# Designing a nanobody against biphenyl 2,3-dioxygenase

Our target is biphenyl 2,3-dioxygenase from Chloroflexota, possibly just one domain of it.

Target sequence: MSNERVASASDIPVGEVRVVECGGRSLAVSNVDGELYAIDNRCTHDDGPLGEGKLRNGRVICPRHGAAFDAKTGRVLSLPAVRNVQAFRVTVDGDDVFIDCEAAS

Starting nanobody, numbered sequentially: QVQLVESGGGLVQAGDSLRLSCAASGRSFSDYSLGWFRQAPGKERERVASIYSRDGSTDYADSVKGRFTISRDNAKRTLYLQMNTLKPEDTAVYYCAAWEYGGDNYWGQGTQVTVSS

Predicted starting complex, target first:
Amino acid sequence: MSNERVASASDIPVGEVRVVECGGRSLAVSNVDGELYAIDNRCTHDDGPLGEGKLRNGRVICPRHGAAFDAKTGRVLSLPAVRNVQAFRVTVDGDDVFIDCEAAS
Amino acid sequence: QVQLVESGGGLVQAGDSLRLSCAASGRSFSDYSLGWFRQAPGKERERVASIYSRDGSTDYADSVKGRFTISRDNAKRTLYLQMNTLKPEDTAVYYCAAWEYGGDNYWGQGTQVTVSS
């Protein structure tokens, strides 16, 4: 119903993660092998900005203390975080990236 | 790879102190960030305290600040948690953990702390 256009796909290269804004939320969008995935930008350990971190081996690694999350699902993978982050559905039409930031996946 | 063994848990009264220890074996202890986590019945594991390998900094859960102190002794390959002014709410299994930045986690088997009123 209300997917918001949040970015150009070309601005998120393979193997990289970027911060995008969607419906007043800050999200981390990762390009994993040519597919885009979105999780909440807020690390559950200390609110660190996940999209300013690194994408490695399918993991978004928080830049503060290295908590890691599955880029596709938001599942917590590395300490010191112990809680998952929310994942969001991403749709790509051409170079346009859309996210339904009201409907948690 | 590192193996971790906790000790020092037990049954105590509210207001008491306990000191938990975590002995590490395996590869280099000083390279790991270390922490204490706890799990009460029916709840998910929660971070209690961490000490980070990169800069030696510490952080604590709000519920334990001012009462608990984390420390490490690299020569003895041991992590400690000094728990003062214990409350019934601190009742949990306490786990020692070690991790590399963005990497694998290693967990001990846990030690029970029970605080009665």

Every structure and binding effect we discuss comes from computation, not measurement.

## 1. W99Q + N105A

We change the binder by W99Q + N105A, and predicted binding is severely impaired. In CDR3, Trp99 rests on the target's Leu79 and Pro80 and hydrogen-bonds to the Leu79 backbone, while Asn105 bonds to the target backbone at Leu77 and Leu79. Glutamine lacks the broad ring, and alanine has no side-chain hydrogen bonds to offer. The variant finds no reliable pose, and either loss could be responsible.

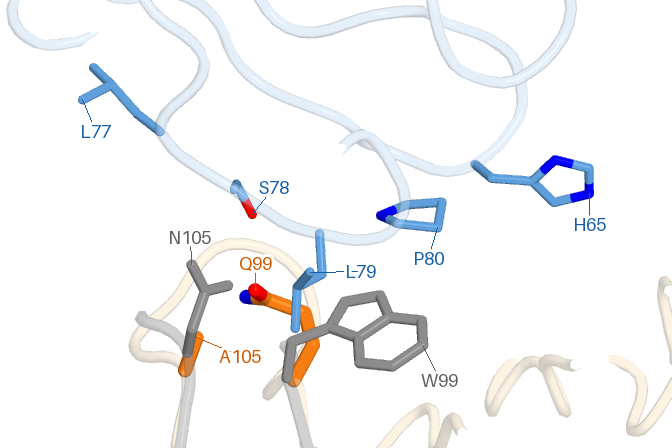
W99Q + N105A laid onto the earlier pose near target Leu77 to Pro80, with old side chains gray, new ones orange and target residues blue. Only one of the repeated predictions is pictured each time, with dashes for its possible hydrogen bonds; the discussion ignores those that don't recur across predictions.

## 2. Y101Q + D104T

The affinity of Y101Q + D104T probably sinks far below the baseline, our best design so far. Tyr101 of CDR3 lies against the target's Ile61, His65 and Gly66 and bonds to the backbone of Cys62 and Pro63. The binder's Asp104 only grazes target Arg59. With no dependable pose to inspect, we can only suspect the missing ring.

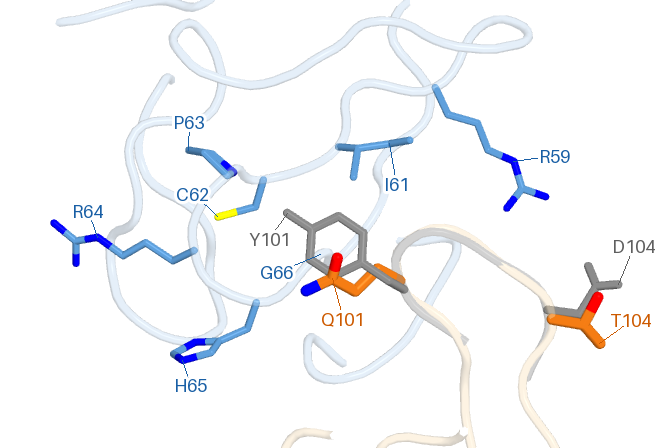
Y101Q + D104T with target Arg59 and Ile61 to Gly66.

## 3. S57K + E100D

For S57K + E100D, the prediction is a large loss of affinity, with no settled pose. Yet Ser57 in CDR2 merely brushes target His65, as Glu100 in CDR3 does target Ser78. Such faint contacts do not explain the result.

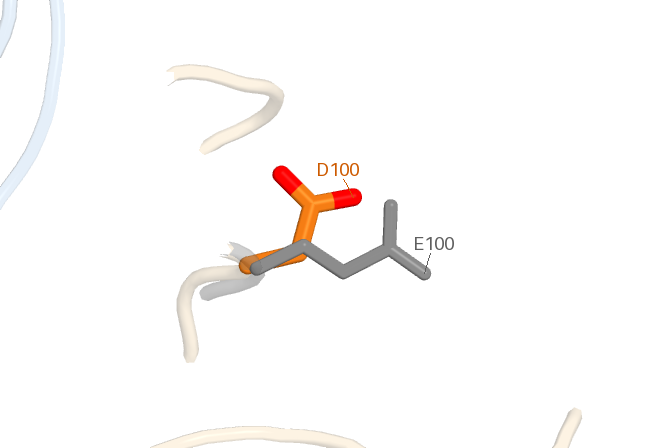
E100D, with no target residue near enough to draw.

## 4. G102A + N105D

Carrying G102A + N105D, the binder is expected to bind far more weakly than the baseline. Gly102 of CDR3 uses its backbone to hydrogen-bond with target Arg59 and Gly66, and alanine loses both bonds. Asp105 keeps the bond to target Leu79 but drops the one to Leu77, perhaps because a carboxylate cannot donate as an amide does. The binder's Trp99 and Tyr101 each lose a bond too.

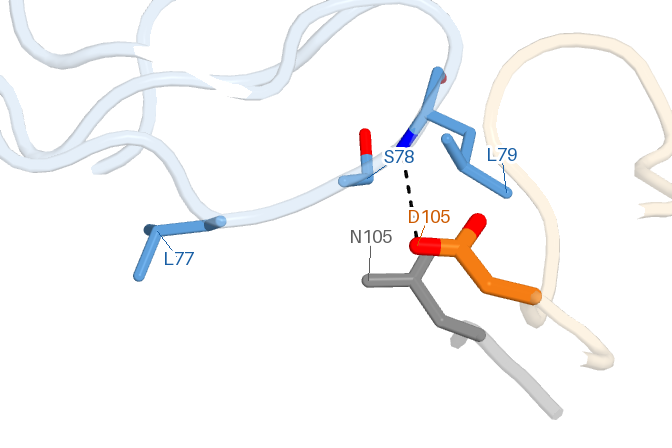
N105D beside target Leu77, Ser78 and Leu79.

## 5. Y101W + G102S

Next we apply Y101W + G102S, and computed binding weakens. Trp101 spreads onto target Pro63 and Arg64 but gives up tyrosine's hydrogen bonds. Ser102 preserves glycine's bonds and adds packing on target Ile61. Nearby, the binder's Trp99 and Gly103 lose their bonds to target Leu79 and Ser78. The loop may be shifting, at a cost that a new bond from framework Arg47 to target His45 does not repay.

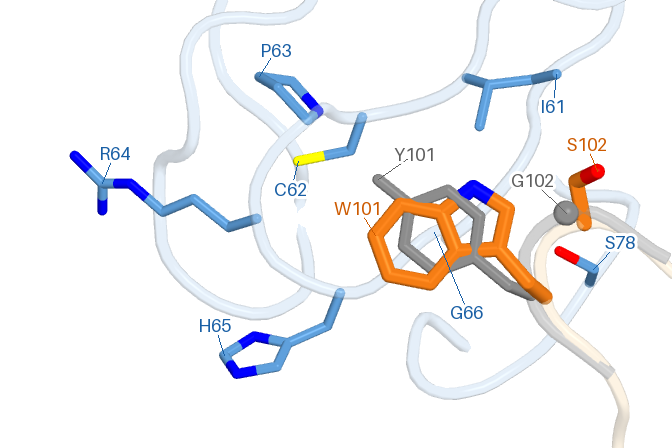
Y101W + G102S with target Ile61 to Gly66 and Ser78.

## 6. D59E

With D59E, affinity probably rises above the baseline. This CDR2 residue hydrogen-bonds to target His45 both before and after. Glutamate's extra carbon may allow a more comfortable geometry, although it also brings negative charge near target Asp46, so the contacts leave the gain partly unexplained. D59E joins the baseline.

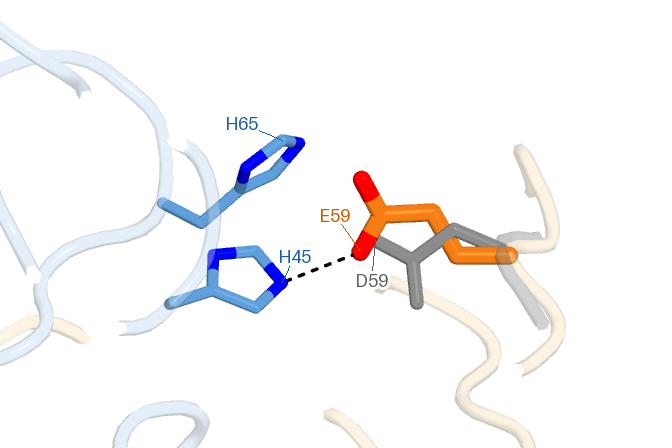
D59E near target His45 and His65.

## 7. G102A + N105D

G102A + N105D, now on the Glu59 baseline, gives a large predicted loss. Ala102 packs on target Ile61 but again forfeits both backbone bonds, and Asp105 again misses target Leu77. The binder's Trp99 also loses its bond to target Leu79. Added packing seems a poor trade for this network.

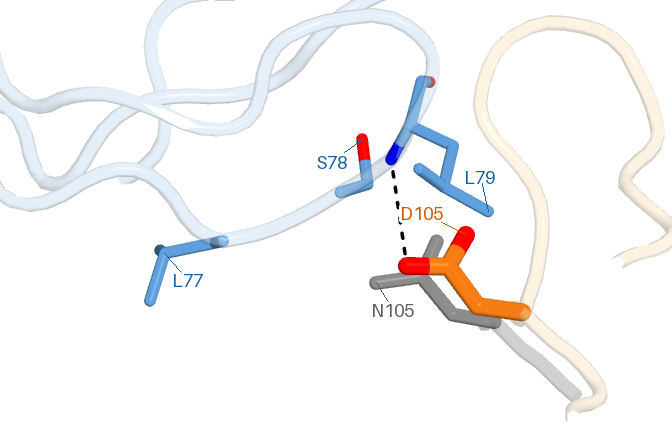
N105D with target Leu77 to Leu79.

## 8. G102S + G103Y

Carrying G102S + G103Y, the binder is greatly impaired in modelled binding. Ser102 holds its backbone bonds, but Tyr103 loses the one glycine makes to target Ser78, and only skims that residue, Arg56, Asn57 and Arg59. The binder's Trp99 loses its bond once more. These CDR3 glycines may permit a close fit that side chains disturb.

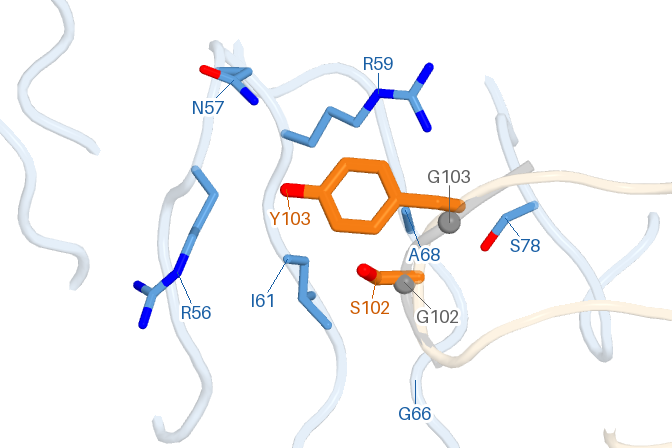
G102S + G103Y among target Arg56, Asn57, Arg59, Ile61, Gly66 and Ser78.

## 9. Y52F

The replacement Y52F has essentially no net effect on predicted binding. Removing this CDR2 hydroxyl removes a hydrogen bond to target His45, while the ring still sits against His65 and Pro80. So that bond appears dispensable. The baseline keeps Tyr52.

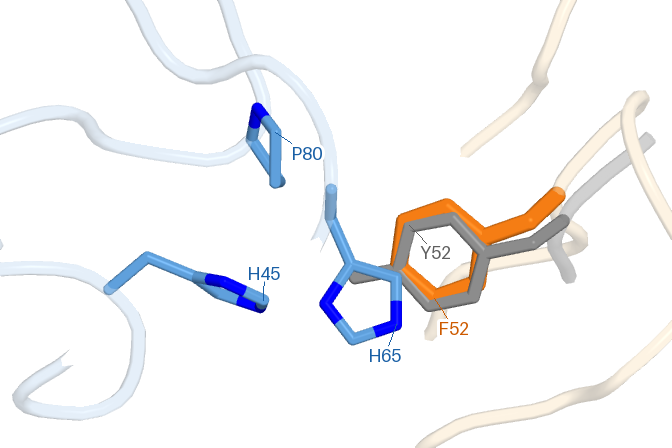
Y52F with target His45, His65 and Pro80.

## 10. Y52K + A97S

The affinity of Y52K + A97S probably falls far below the baseline, and no convincing pose emerges. Lysine puts a flexible, charged chain where a flat ring meets target His65 and Pro80. Ala97, at the base of CDR3, hardly reaches target Leu79, so the ring is the likelier loss, though this step cannot separate the two.

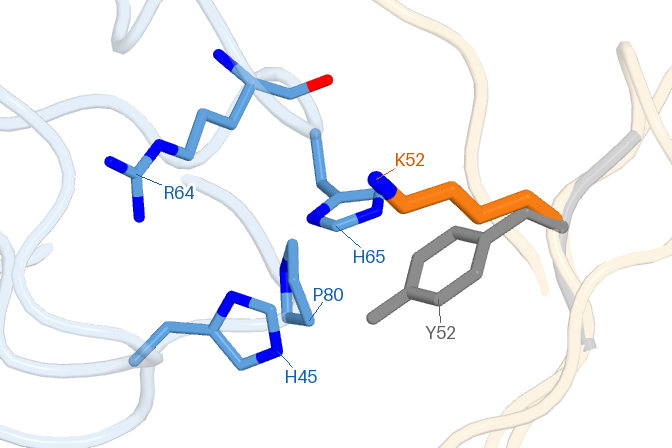
Y52K laid onto the earlier pose near target His45, Arg64, His65 and Pro80.

## 11. Y52E + Y101A

For Y52E + Y101A, we get a steep predicted drop in affinity and no trustworthy pose. Both binder rings that pack on target His65 disappear together. Neither a charged glutamate nor a small alanine is likely to cover that surface as well.

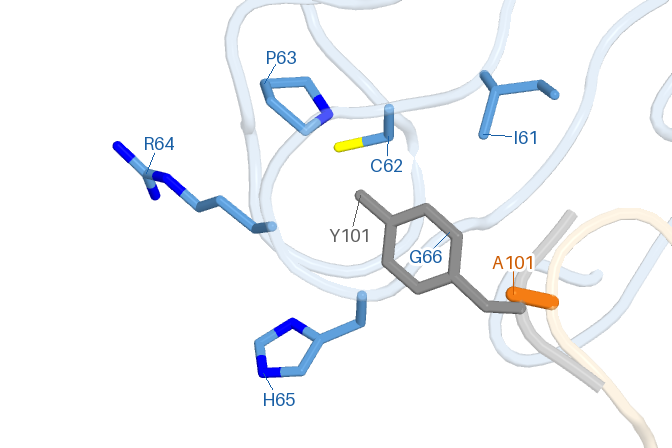
Y101A beside target Ile61 to Gly66.

## 12. S28T + Y101W

With S28T + Y101W, the binder is expected to improve on the baseline. Position 28 in CDR1 makes no lasting target contact either way. Trp101 trades tyrosine's hydrogen bonds for wider packing across target Ile61, Pro63, Arg64, His65 and Gly66, which plausibly drives the gain, although it is not isolated. This time the binder keeps Gly102 and the neighboring bonds survive, casting suspicion on G102S in step 5. We carry both replacements forward.

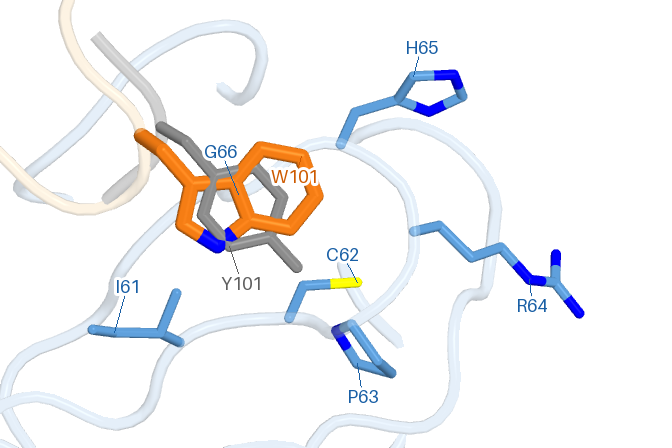
Y101W with target Ile61 to Gly66.

## 13. L34V + S50P

We introduce L34V + S50P, and predicted binding strengthens. Neither position, in CDR1 and CDR2 respectively, steadily contacts the target before or after. However, the binder's Arg47 gains hydrogen bonds to the backbone of target His45 and Pro80, and packs on Pro80. The effect is presumably indirect, through a repositioned framework side chain. Both replacements enter the baseline.

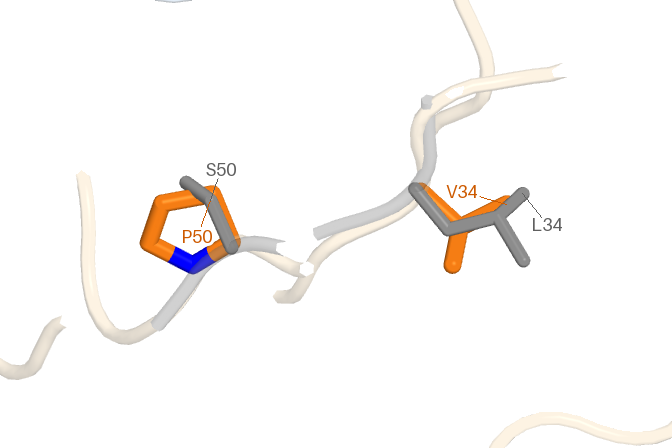
L34V + S50P, with no target residue close enough to show.

## 14. Y52V + G102W

The Y52V + G102W variant probably binds far more weakly than the baseline. Valine removes the ring from target His65 and Pro80, while tryptophan adds great bulk where the binder's backbone approaches target Gly66. Either might explain why no stable pose is found.

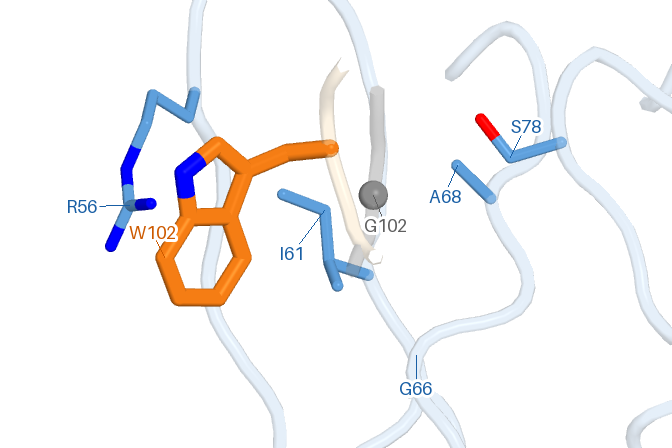
G102W with target Arg56, Ile61, Gly66, Ala68 and Ser78.

## 15. W99Y + G103Y

W99Y + G103Y brings a large computed loss, leaving the pose uncertain. Tyrosine is aromatic, but may not reproduce Trp99's fit and bond at target Leu79. Gly103, whose backbone now bonds to target Arg59 as well as Ser78, takes the same replacement as in step 8. We therefore cannot judge W99Y alone.

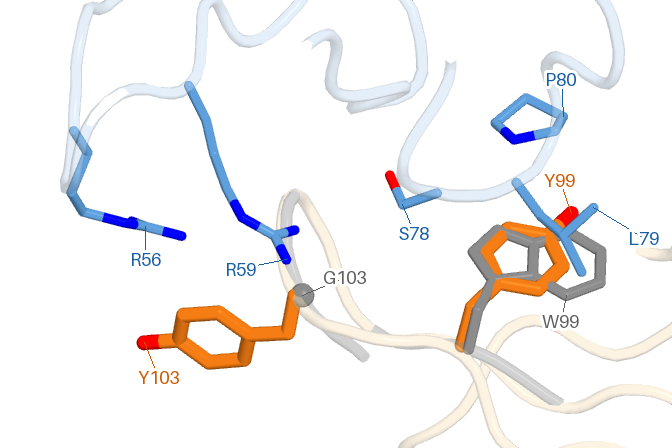
W99Y + G103Y near target Arg56, Arg59 and Ser78 to Pro80.

## 16. Y52H

Carrying Y52H, the binder is about unchanged in predicted binding. Like phenylalanine, histidine loses the bond to target His45 and keeps the packing on His65 and Pro80. A flat ring seems sufficient here, even a smaller, polar one. Tyr52 stays.

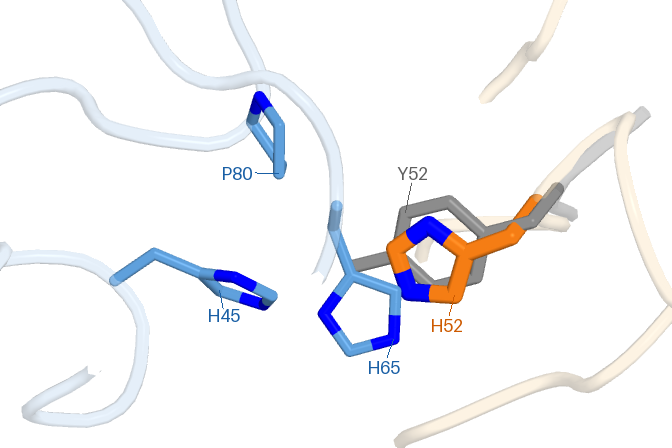
Y52H with target His45, His65 and Pro80.

## 17. N105H

We make the replacement N105H, and modelled binding deteriorates sharply. Histidine retains the bond to target Leu77 and the packing on Leu79, but loses the Leu79 backbone bond and the contact with Ser78. Recall that aspartate keeps the other bond. Asparagine's compact amide, both donor and acceptor, apparently satisfies the two together.

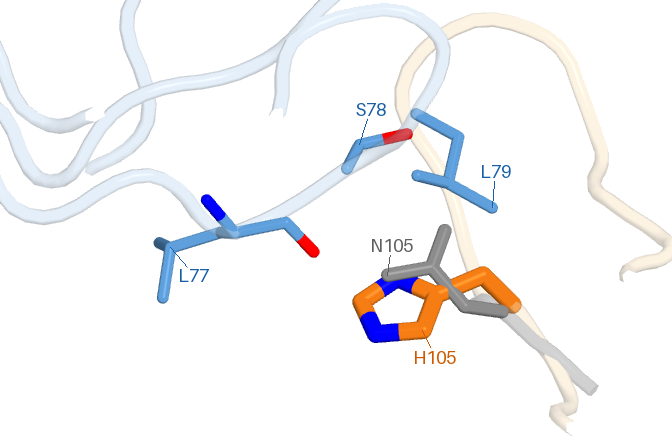
N105H beside target Leu77, Ser78 and Leu79.

## What this target wants

The best design comes from step 13 and carries S28T + L34V + S50P + D59E + Y101W. It has a confidently modelled interface and is predicted to bind far better than the starting nanobody.

Final sequence: QVQLVESGGGLVQAGDSLRLSCAASGRTFSDYSVGWFRQAPGKERERVAPIYSRDGSTEYADSVKGRFTISRDNAKRTLYLQMNTLKPEDTAVYYCAAWEWGGDNYWGQGTQVTVSS

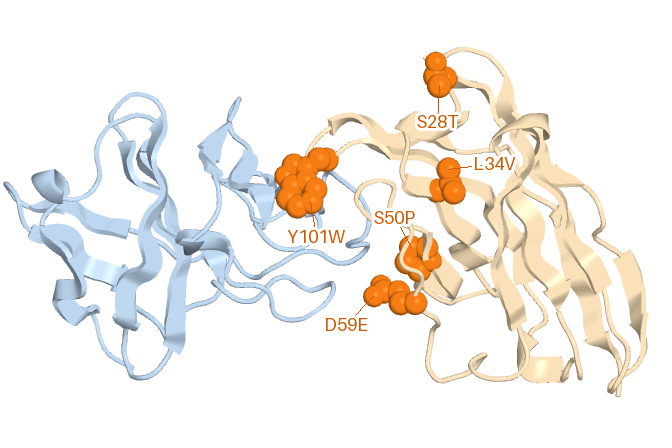
The final complex, target pale blue and binder pale orange, with side chains that differ from the start as orange spheres.

The predictions favor a binder whose CDR3 combines broad rings with precise bonds to the target backbone. That means Trp99 on target Leu79 and Pro80, Trp101 across Pro63 to Gly66, and Asn105 bridging Leu77 and Leu79. They also favor glycine at binder positions 102 and 103, bonding to target Arg59, Gly66 and Ser78. Every variant with a side chain there fares worse, though each includes a second replacement.

In CDR2, position 52 appears to need a ring, with tyrosine, phenylalanine and histidine about equal, and position 59 prefers glutamate to aspartate. The binder's Arg54 adds a bond to the backbone of target Arg64. The framework contributes too: Phe37 and Trp107 pack on target Leu79, Glu44 forms a salt bridge with target Arg83, and Arg47 holds target His45 and Pro80, apparently helped by the pairing of Val34 and Pro50.

On these predictions, we should avoid removing the binder's rings, crowding its two glycines, or trading backbone hydrogen bonds around Asn105 for extra bulk.